The target is a VRR-NUC domain-containing protein from Microbacteriaceae.

Target sequence: MSMGKPENYVESYLYSRVRASGGLCLKFMSSISGVPDRIVILAGRTVFVETKALGKKPRKLQLVRFNEMRVAGADVRVIDSRELVEELISELLASSSGSSTLRAVA

Starting antibody Fv, numbered sequentially along each chain: VH: QVQLQESGAGLVKPSETLSLTCGVAGGSIRRGYSSWIRQPPGKGLEWIGEIHASGITNYNPSLKSRVTISVDTSKSQFSLKLSSVTAADTAVYYCARSDFWHRIFGTFPYWGQGTLVTVSS VL: DIQMTQSPSILSASVGDRVTITCRASQSIDIVLAWYQQKPGKAPTLVIYSGTYLQSGVPSRFSGTESGTEFTLTISSLQPDDFATYYCQQYDDDPITFGQGTKLEIK

Structure prediction before any mutation:
Amino acid sequence: MSMGKPENYVESYLYSRVRASGGLCLKFMSSISGVPDRIVILAGRTVFVETKALGKKPRKLQLVRFNEMRVAGADVRVIDSRELVEELISELLASSSGSSTLRAVA
Amino acid sequence: QVQLQESGAGLVKPSETLSLTCGVAGGSIRRGYSSWIRQPPGKGLEWIGEIHASGITNYNPSLKSRVTISVDTSKSQFSLKLSSVTAADTAVYYCARSDFWHRIFGTFPYWGQGTLVTVSS
Amino acid sequence: DIQMTQSPSILSASVGDRVTITCRASQSIDIVLAWYQQKPGKAPTLVIYSGTYLQSGVPSRFSGTESGTEFTLTISSLQPDDFATYYCQQYDDDPITFGQGTKLEIK
Repeated sequence: MSMGKPENYVESYLYSRVRASGGLCLKFMSSISGVPDRIVILAGRTVFVETKALGKKPRKLQLVRFNEMRVAGADVRVIDSRELVEELISELLASSSGSSTLRAVA
Repeated sequence: QVQLQESGAGLVKPSETLSLTCGVAGGSIRRGYSSWIRQPPGKGLEWIGEIHASGITNYNPSLKSRVTISVDTSKSQFSLKLSSVTAADTAVYYCARSDFWHRIFGTFPYWGQGTLVTVSS
Repeated sequence: DIQMTQSPSILSASVGDRVTITCRASQSIDIVLAWYQQKPGKAPTLVIYSGTYLQSGVPSRFSGTESGTEFTLTISSLQPDDFATYYCQQYDDDPITFGQGTKLEIK
């Protein structure tokens, strides 16, 4: 088992891959605790993303908050690997006819 | 949709090892934790443990000394081995998943149909 | 371990009745509780999460409440499809634990 990767390993990759795909990866800030780290806007979709180190679960406050956001209609994802970043981007781009705008991460 | 399917032998002799596999289709095994949950006939549910795609595990302390859960991400499968079984281990065994992708955290929105394992001589 | 105690163990009711099933946690678990419905020969299905929120596709006659360490599942007007066994589940702390179940039977 290799050493676990820090949370910013996934978050910086998310940022770079979203931007390379023509989207925005914005810092999400709120007066209430436990909200996701990022707002991803790509291909007409808006998704709130919490990034974690590999295998890290949301804290109790985050668990409660993310579920509240989902009930209110928000799309909230927890992503703890670069593979899941790729799955998210693929899903979001598949909802549009603009597949020719995809970029490979060099 | 995420689909889970248990497989393995339905009859195990006392003192031997119970071995089951769960196949995961329609979703990524990397999205959260994969769990084994069992239910003795006519009784309640018992969480056995869980595994992350990285190999990180958490086991029910009551079973920890006898439980090994493993994952093969290339086959989209995870498995259960329960050693030194007795009649008390006779149960329907379910695989289940919690999914941090777009499902409720900390709960089990996805279950296999279950497989009965009988421990008998 | 957090113990989850359900009451009653068996509940007899008629179609159209309002029924309530109670689950008590041995310590505070905030709202980190789920309810499952299980029919004979089938896997459990998620009904309520975070104490009070309905899972997608679950009829609105189901509702949940919480007060301290006590949680309830209520069916406001019982339908034939609702006769089943119900389990609560805490997910506040490991190991994950379930209540012993409440069997809801036709009177």

All structures and binding outcomes described here are computational estimates, and none has been measured.

## Mutant 1: heavy W101N+F105Y

Both mutations fall in CDR-H3. Heavy W101 lies against target R77, I79, L84, E87 and L88 and hydrogen-bonds to R77 and E91, while heavy F105 contacts target L63, F66, R70 and V78. Once the pair is introduced, the antibody is predicted to bind more loosely, so the starting design remains the parent sequence. The mutant has no reliable pose. Losing the large indole surface is a plausible cause, but the two effects cannot be separated.

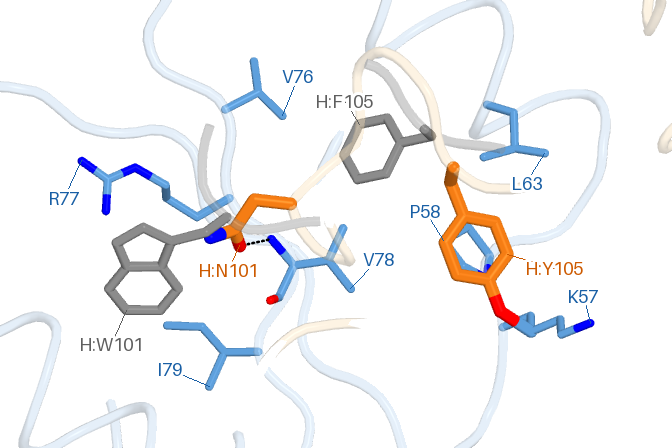
Heavy W101N+F105Y near target L63, R77, V78 and I79, with old side chains in gray, new ones in orange and target residues in blue. Each close-up shows one of several predicted models, with close polar atoms joined by dashes; the discussion ignores those that don't recur across predictions.

## Mutant 2: heavy R30N

Heavy R30, in CDR-H1, rests against L84 on a target helix. The antibody bearing R30N is expected to bind less well than the parent sequence, which is retained. Its placement is uncertain, although the shorter asparagine may give up the leucine contact without compensation in this background.

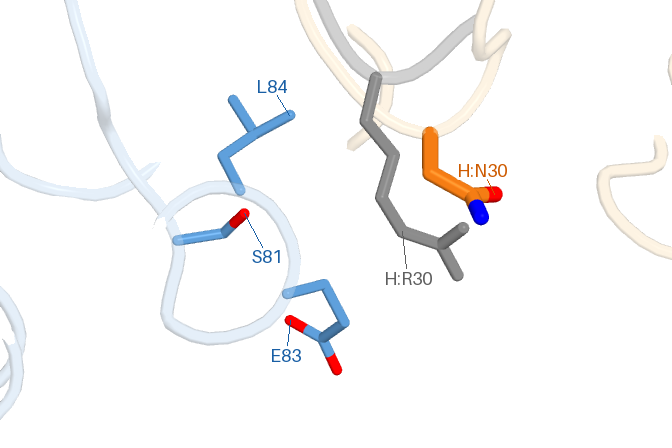
Heavy R30N, overlaid on the parent's pose, near target S81, E83 and L84.

## Mutant 3: heavy Y33R+W101K

Heavy Y33, in CDR-H1, hydrogen-bonds to the backbone of target G55 and lies along K57, while heavy W101 spans a target strand and helix. In silico, Y33R+W101K should lower affinity sharply, and the pair is dropped. No dependable pose emerges. Two aromatic surfaces give way to positive charges near target K57 and R77, so both lost packing and repulsion may contribute.

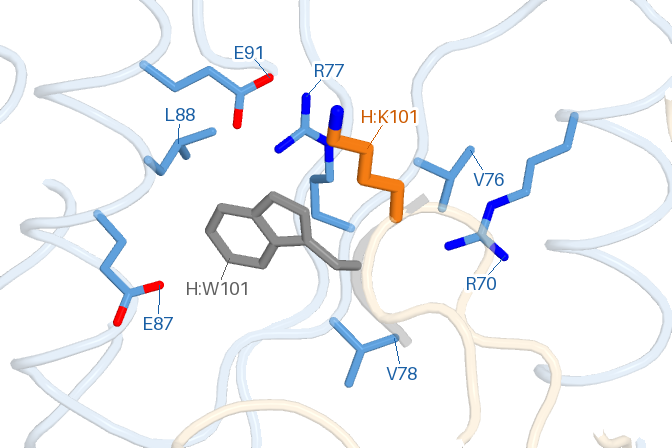
Heavy W101K, overlaid on the parent's pose, near target R70, R77, E87, L88 and E91.

## Mutant 4: heavy R31N+I104S

Heavy R31, in CDR-H1, forms a salt bridge with target E87, and heavy I104, in CDR-H3, only grazes target N67 and R70. With both mutations in place, the antibody is predicted to bind far more tightly, and this mutant becomes the parent sequence.

Heavy N31 settles against target L84, while heavy S104 makes no persistent contact. Elsewhere, heavy F100 gains contact with target D80, heavy W101 hydrogen-bonds to the target V78 backbone, and heavy F105 trades target F66 for K57. Heavy R30 leaves target L84, and the heavy R103 backbone loses its bond to target R70. The smaller side chains may let the loops seat better, but neither mutation can be credited alone.

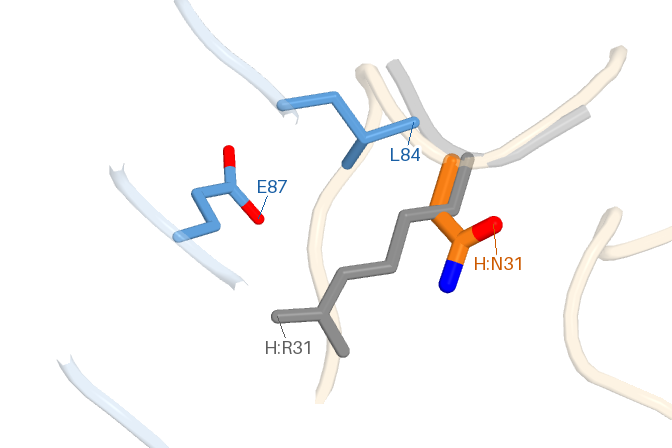
Heavy R31N beside target L84 and E87.

## Mutant 5: heavy S54L

Heavy S54, in CDR-H2, sits against L54 in a target loop. The antibody bearing S54L is expected to hold the target far less well than the parent sequence, so serine stays. The mutant cannot be placed with confidence. Although pairing two leucines is chemically reasonable, there may be room here only for a small side chain.

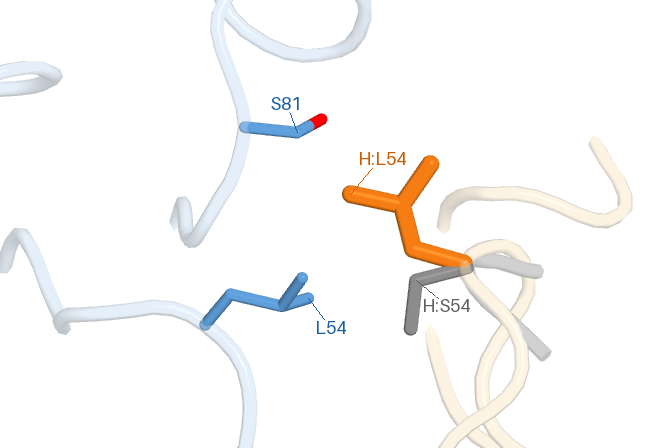
Heavy S54L beside target L54 and S81.

## Mutant 6: light T52S

Light T52, in CDR-L2, has no lasting contact with the target. By computation, T52S should leave affinity about the same, and it is not carried forward. The serine also makes no stable contact, which probably explains the tolerance. Light I31 loses its contact with target V64 at no evident cost.

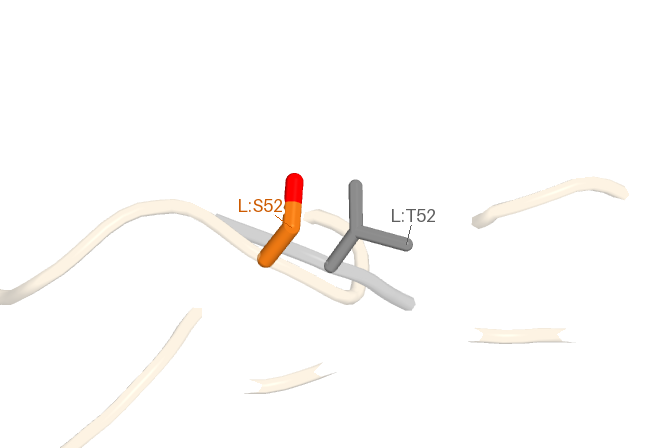
Light T52S, with no target residue near enough to be drawn.

## Mutant 7: heavy N31E+Y33H

In CDR-H1, heavy N31 touches target L84, and heavy Y33 engages target G55 and K57. Once both are replaced, modelled binding is far looser, and the parent sequence stands. Without a trustworthy pose, the explanation is tentative: glutamate may be repelled by target E87, and histidine may be too short to reproduce the tyrosine's hydrogen bond.

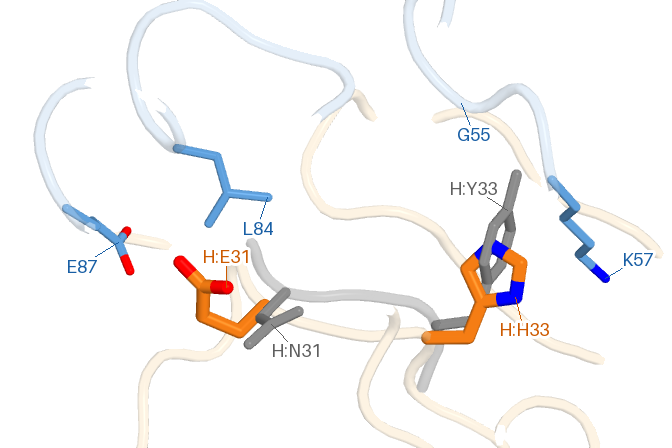
Heavy N31E+Y33H, overlaid on the parent's pose, near target G55, K57, L84 and E87.

## Mutant 8: heavy H102T+R103G

In CDR-H3, heavy H102 brushes target R70, while heavy R103 lies against it and hydrogen-bonds to its backbone. The antibody carrying H102T+R103G is predicted to bind less well than the parent sequence and is set aside.

Both new residues only skim target R70, and heavy W101 loses target I79. Contacts do form between heavy F100 and target L84 and between light S50 and target N67. Glycine removes the arginine's interactions and may loosen the loop, although a contribution from threonine cannot be excluded.

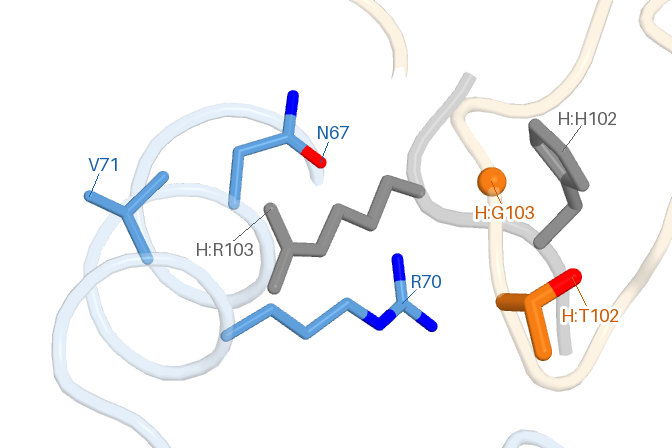
Heavy H102T+R103G beside target N67, R70 and V71.

## Mutant 9: heavy F100R + light Y53N

Heavy F100, in CDR-H3, contacts target V78 and D80 and hydrogen-bonds through its backbone to target R70. Light Y53, in CDR-L2, covers target V71. In silico, the two mutations should reduce affinity greatly, and neither is kept. The bound arrangement is unresolved, but removing aromatic rings from two valine contacts plausibly sacrifices hydrophobic packing at either site or both.

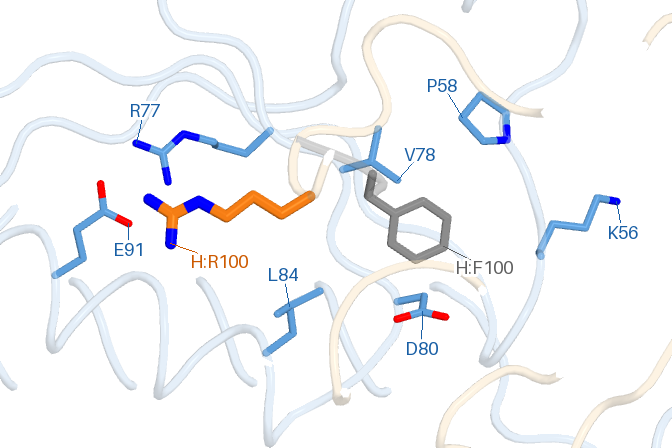
Heavy F100R, overlaid on the parent's pose, near target P58, V78, D80 and L84.

## Mutant 10: heavy W101D+R103P

Heavy W101 contacts target R77, V78, I79, L84 and L88 and bonds to the V78 backbone, while heavy R103 holds target R70. With W101D+R103P in place, the antibody is predicted to bind much more loosely, leaving the parent sequence unchanged.

Heavy D101 scarcely reaches target R70 and R77. Heavy P103 still lies against R70, now bonding through its own backbone, and heavy R30 and F100 both gain target L84. The contacts suggest that a small, charged aspartate cannot cover the tryptophan's nonpolar patch, though proline may add its own penalty.

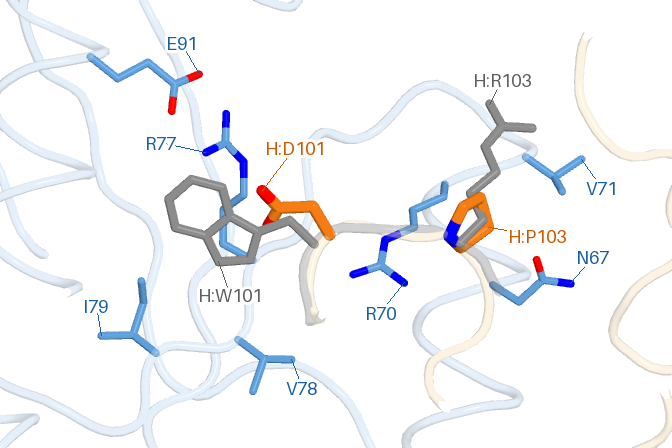
Heavy W101D+R103P near target R70, R77, V78 and I79.

## Mutant 11: heavy F100Y

This mutation adds a hydroxyl to heavy F100, whose ring rests on target V78 and D80. The antibody bearing F100Y is expected to bind better than the parent sequence and takes its place. Tyrosine preserves those contacts and the backbone bond to target R70, while adding a hydrogen bond to D80 and contact with L84. The gain probably comes from giving the aspartate a donor while keeping the aromatic packing.

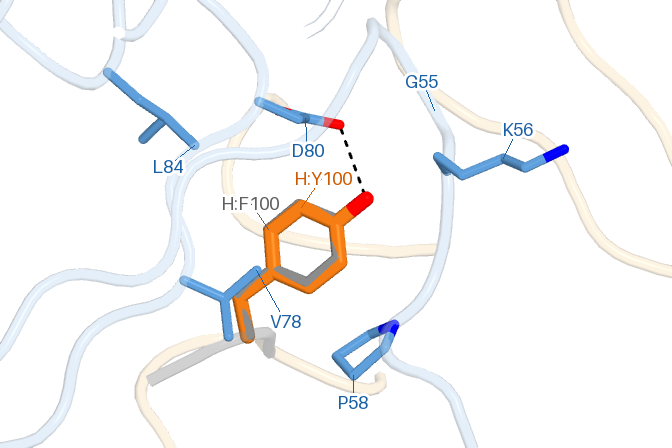
Heavy F100Y among target P58, V78, D80 and L84.

## Mutant 12: heavy W101F

Heavy W101 now covers target R77, I79, L84, E87 and L88 and hydrogen-bonds to the V78 backbone. By computation, W101F should weaken binding greatly, so tryptophan is retained. Phenylalanine keeps only target R77 and I79, and the bond between heavy R103 and target R70 rearranges. Aromatic character alone appears insufficient, since the smaller ring misses the helix and lacks the indole NH donor.

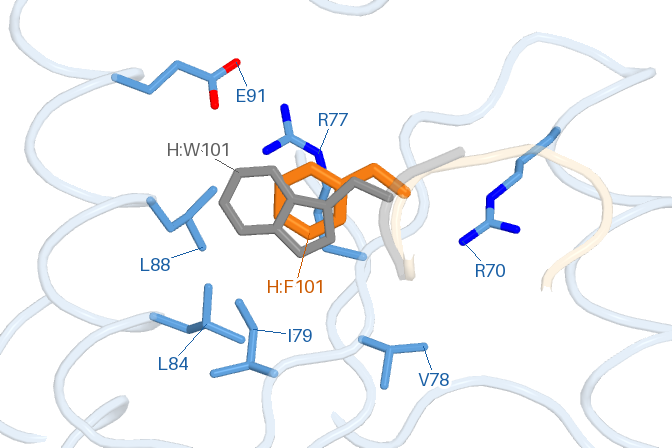
Heavy W101F among target R77, V78, I79, L84 and L88.

## Mutant 13: heavy R30N

In the current parent sequence, heavy R30 leans on target E83. Once R30N is introduced here, the antibody is predicted to bind more tightly, and the mutation is carried forward. Heavy N30 hydrogen-bonds to target E87.

The same mutation is unfavorable in mutant 2, which lacks heavy R31N, F100Y and I104S. One interpretation is that target E87 becomes available to heavy N30 only when the salt bridge from heavy R31 is gone, although no mutant isolates that dependence.

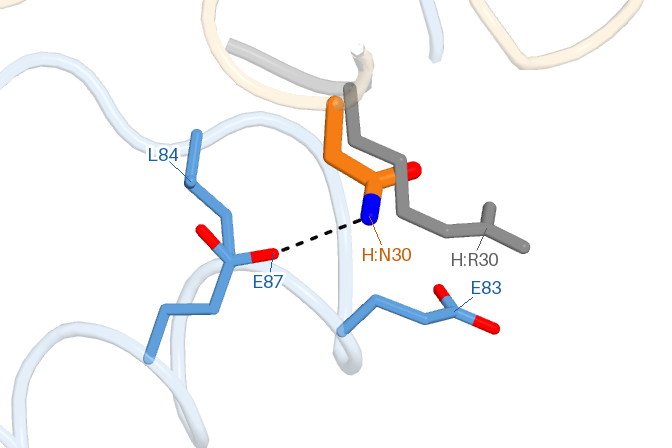
Heavy R30N beside target E83, L84 and E87.

## Mutant 14: heavy R103P

Heavy R103 lies along target R70 and hydrogen-bonds to its backbone. The antibody carrying R103P alone is expected to bind far less well than the parent sequence and is discarded. Proline makes only glancing contact with target N67 and R70. It has neither the arginine's reach nor its hydrogen-bond donors, and its ring may also constrain CDR-H3 unfavorably.

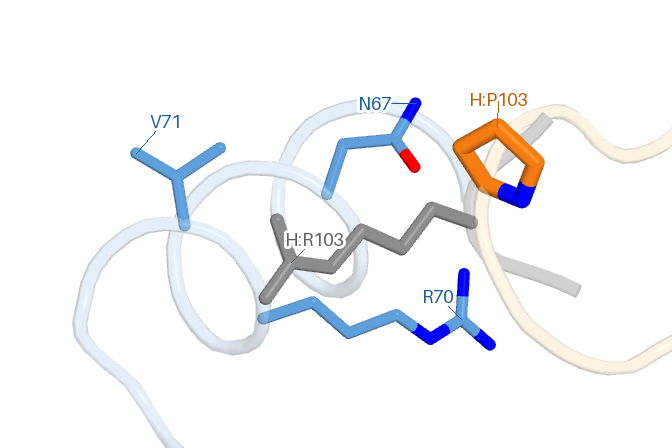
Heavy R103P beside target N67, R70 and V71.

## Mutant 15: heavy Y33L

Heavy Y33 bonds to the target G55 backbone and flanks K57. In silico, Y33L should lower affinity substantially, so tyrosine stays. Leucine still touches target K57 but loses the hydrogen bond, and heavy F105 loses K57. A new salt bridge from light D94 to that lysine, and contact between heavy Y100 and target L84, apparently cannot compensate. The site seems to need the tyrosine's combination of ring and hydroxyl.

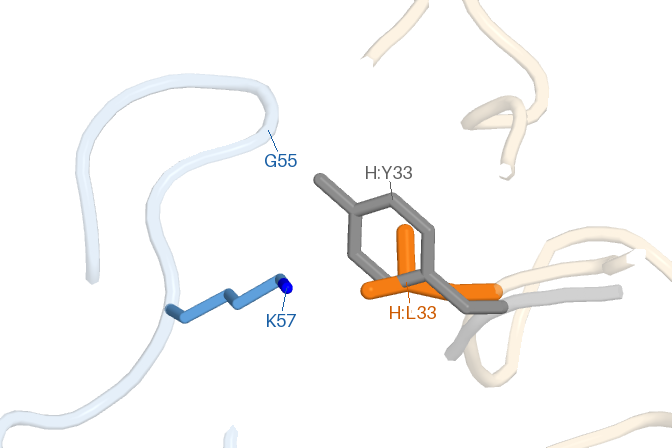
Heavy Y33L beside target G55 and K57.

## Mutant 16: heavy H52N

Heavy H52, in CDR-H2, fits against target L54, G55 and D80 and hydrogen-bonds to D80. With H52N in place, modelled binding is much looser, and the parent sequence is kept.

Asparagine retains the hydrogen bond but loses the packing. Heavy S54, W101 and F105 also lose target L54, E87 and K57, respectively, while heavy Y100 gains target L84 and light S50 bonds to target N67. The imidazole's shape therefore seems to matter beyond its hydrogen bond.

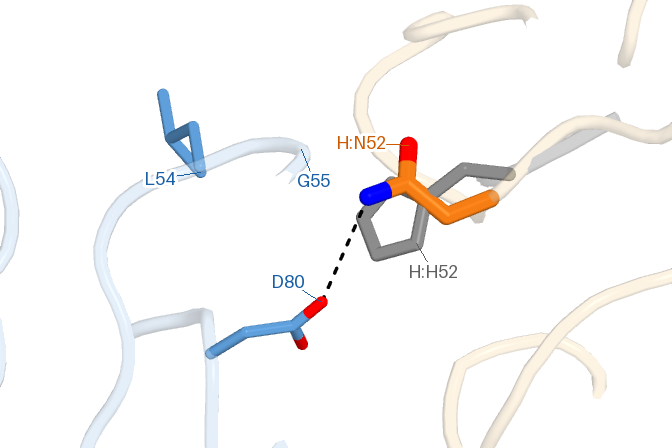
Heavy H52N beside target L54, G55 and D80.

## Mutant 17: light D92V

Light D92, in CDR-L3, touches target K60 and forms a salt bridge with it. The antibody bearing D92V is predicted to bind less well than the parent sequence and is not retained. Valine preserves the contact but cannot pair with the lysine's charge, which probably accounts for the loss.

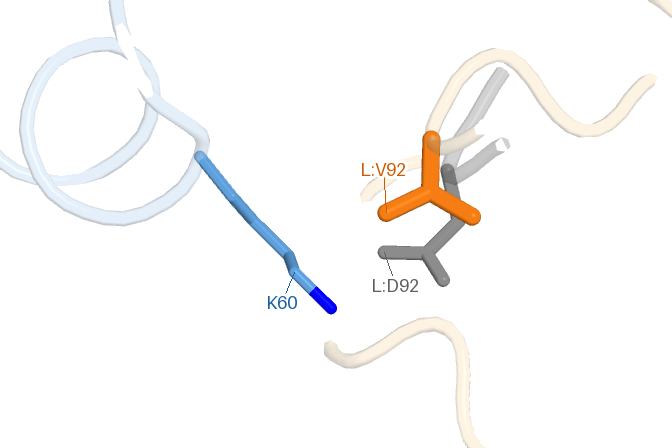
Light D92V beside target K60.

## What the predictions favor

The best design is mutant 13, which carries heavy R30N+R31N+F100Y+I104S and is predicted to bind far more tightly than the starting antibody.

Final sequence: VH: QVQLQESGAGLVKPSETLSLTCGVAGGSINNGYSSWIRQPPGKGLEWIGEIHASGITNYNPSLKSRVTISVDTSKSQFSLKLSSVTAADTAVYYCARSDYWHRSFGTFPYWGQGTLVTVSS VL: DIQMTQSPSILSASVGDRVTITCRASQSIDIVLAWYQQKPGKAPTLVIYSGTYLQSGVPSRFSGTESGTEFTLTISSLQPDDFATYYCQQYDDDPITFGQGTKLEIK

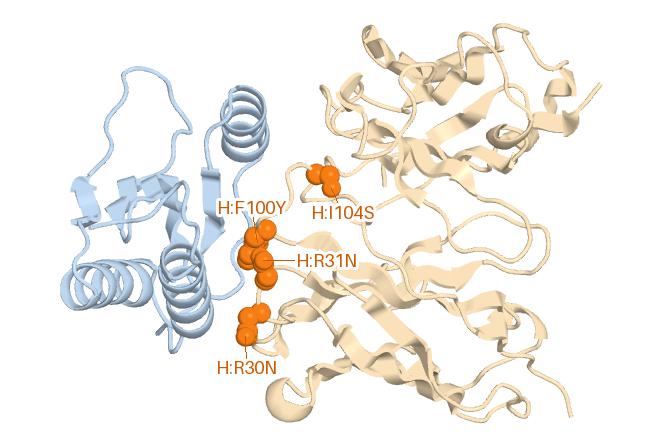
The final complex, with the target in pale blue, the antibody in pale orange and the side chains that differ from the start as orange spheres.

The predictions favor an interface built on heavy-chain aromatic residues that both pack and form hydrogen bonds. Heavy W101 spans the target surface from R77 and I79 to L84 and L88, heavy Y100 and H52 engage target D80, and heavy Y33 holds the target loop at G55 and K57. Around this core, they favor arginine at heavy 103 against target R70, a small residue at heavy 54, and an acidic residue at light 92 opposite target K60. Asparagine at heavy 31 and serine at heavy 104 are supported as a pair, and asparagine at heavy 30 only in the background containing that pair and heavy Y100.

The changes to avoid are shrinking heavy W101, removing the rings at heavy 33 or 52, placing leucine at heavy 54 or proline at heavy 103, and removing the charge at light 92. At the aromatic core, a replacement that keeps only the packing or only the hydrogen bond is predicted to bind much more weakly.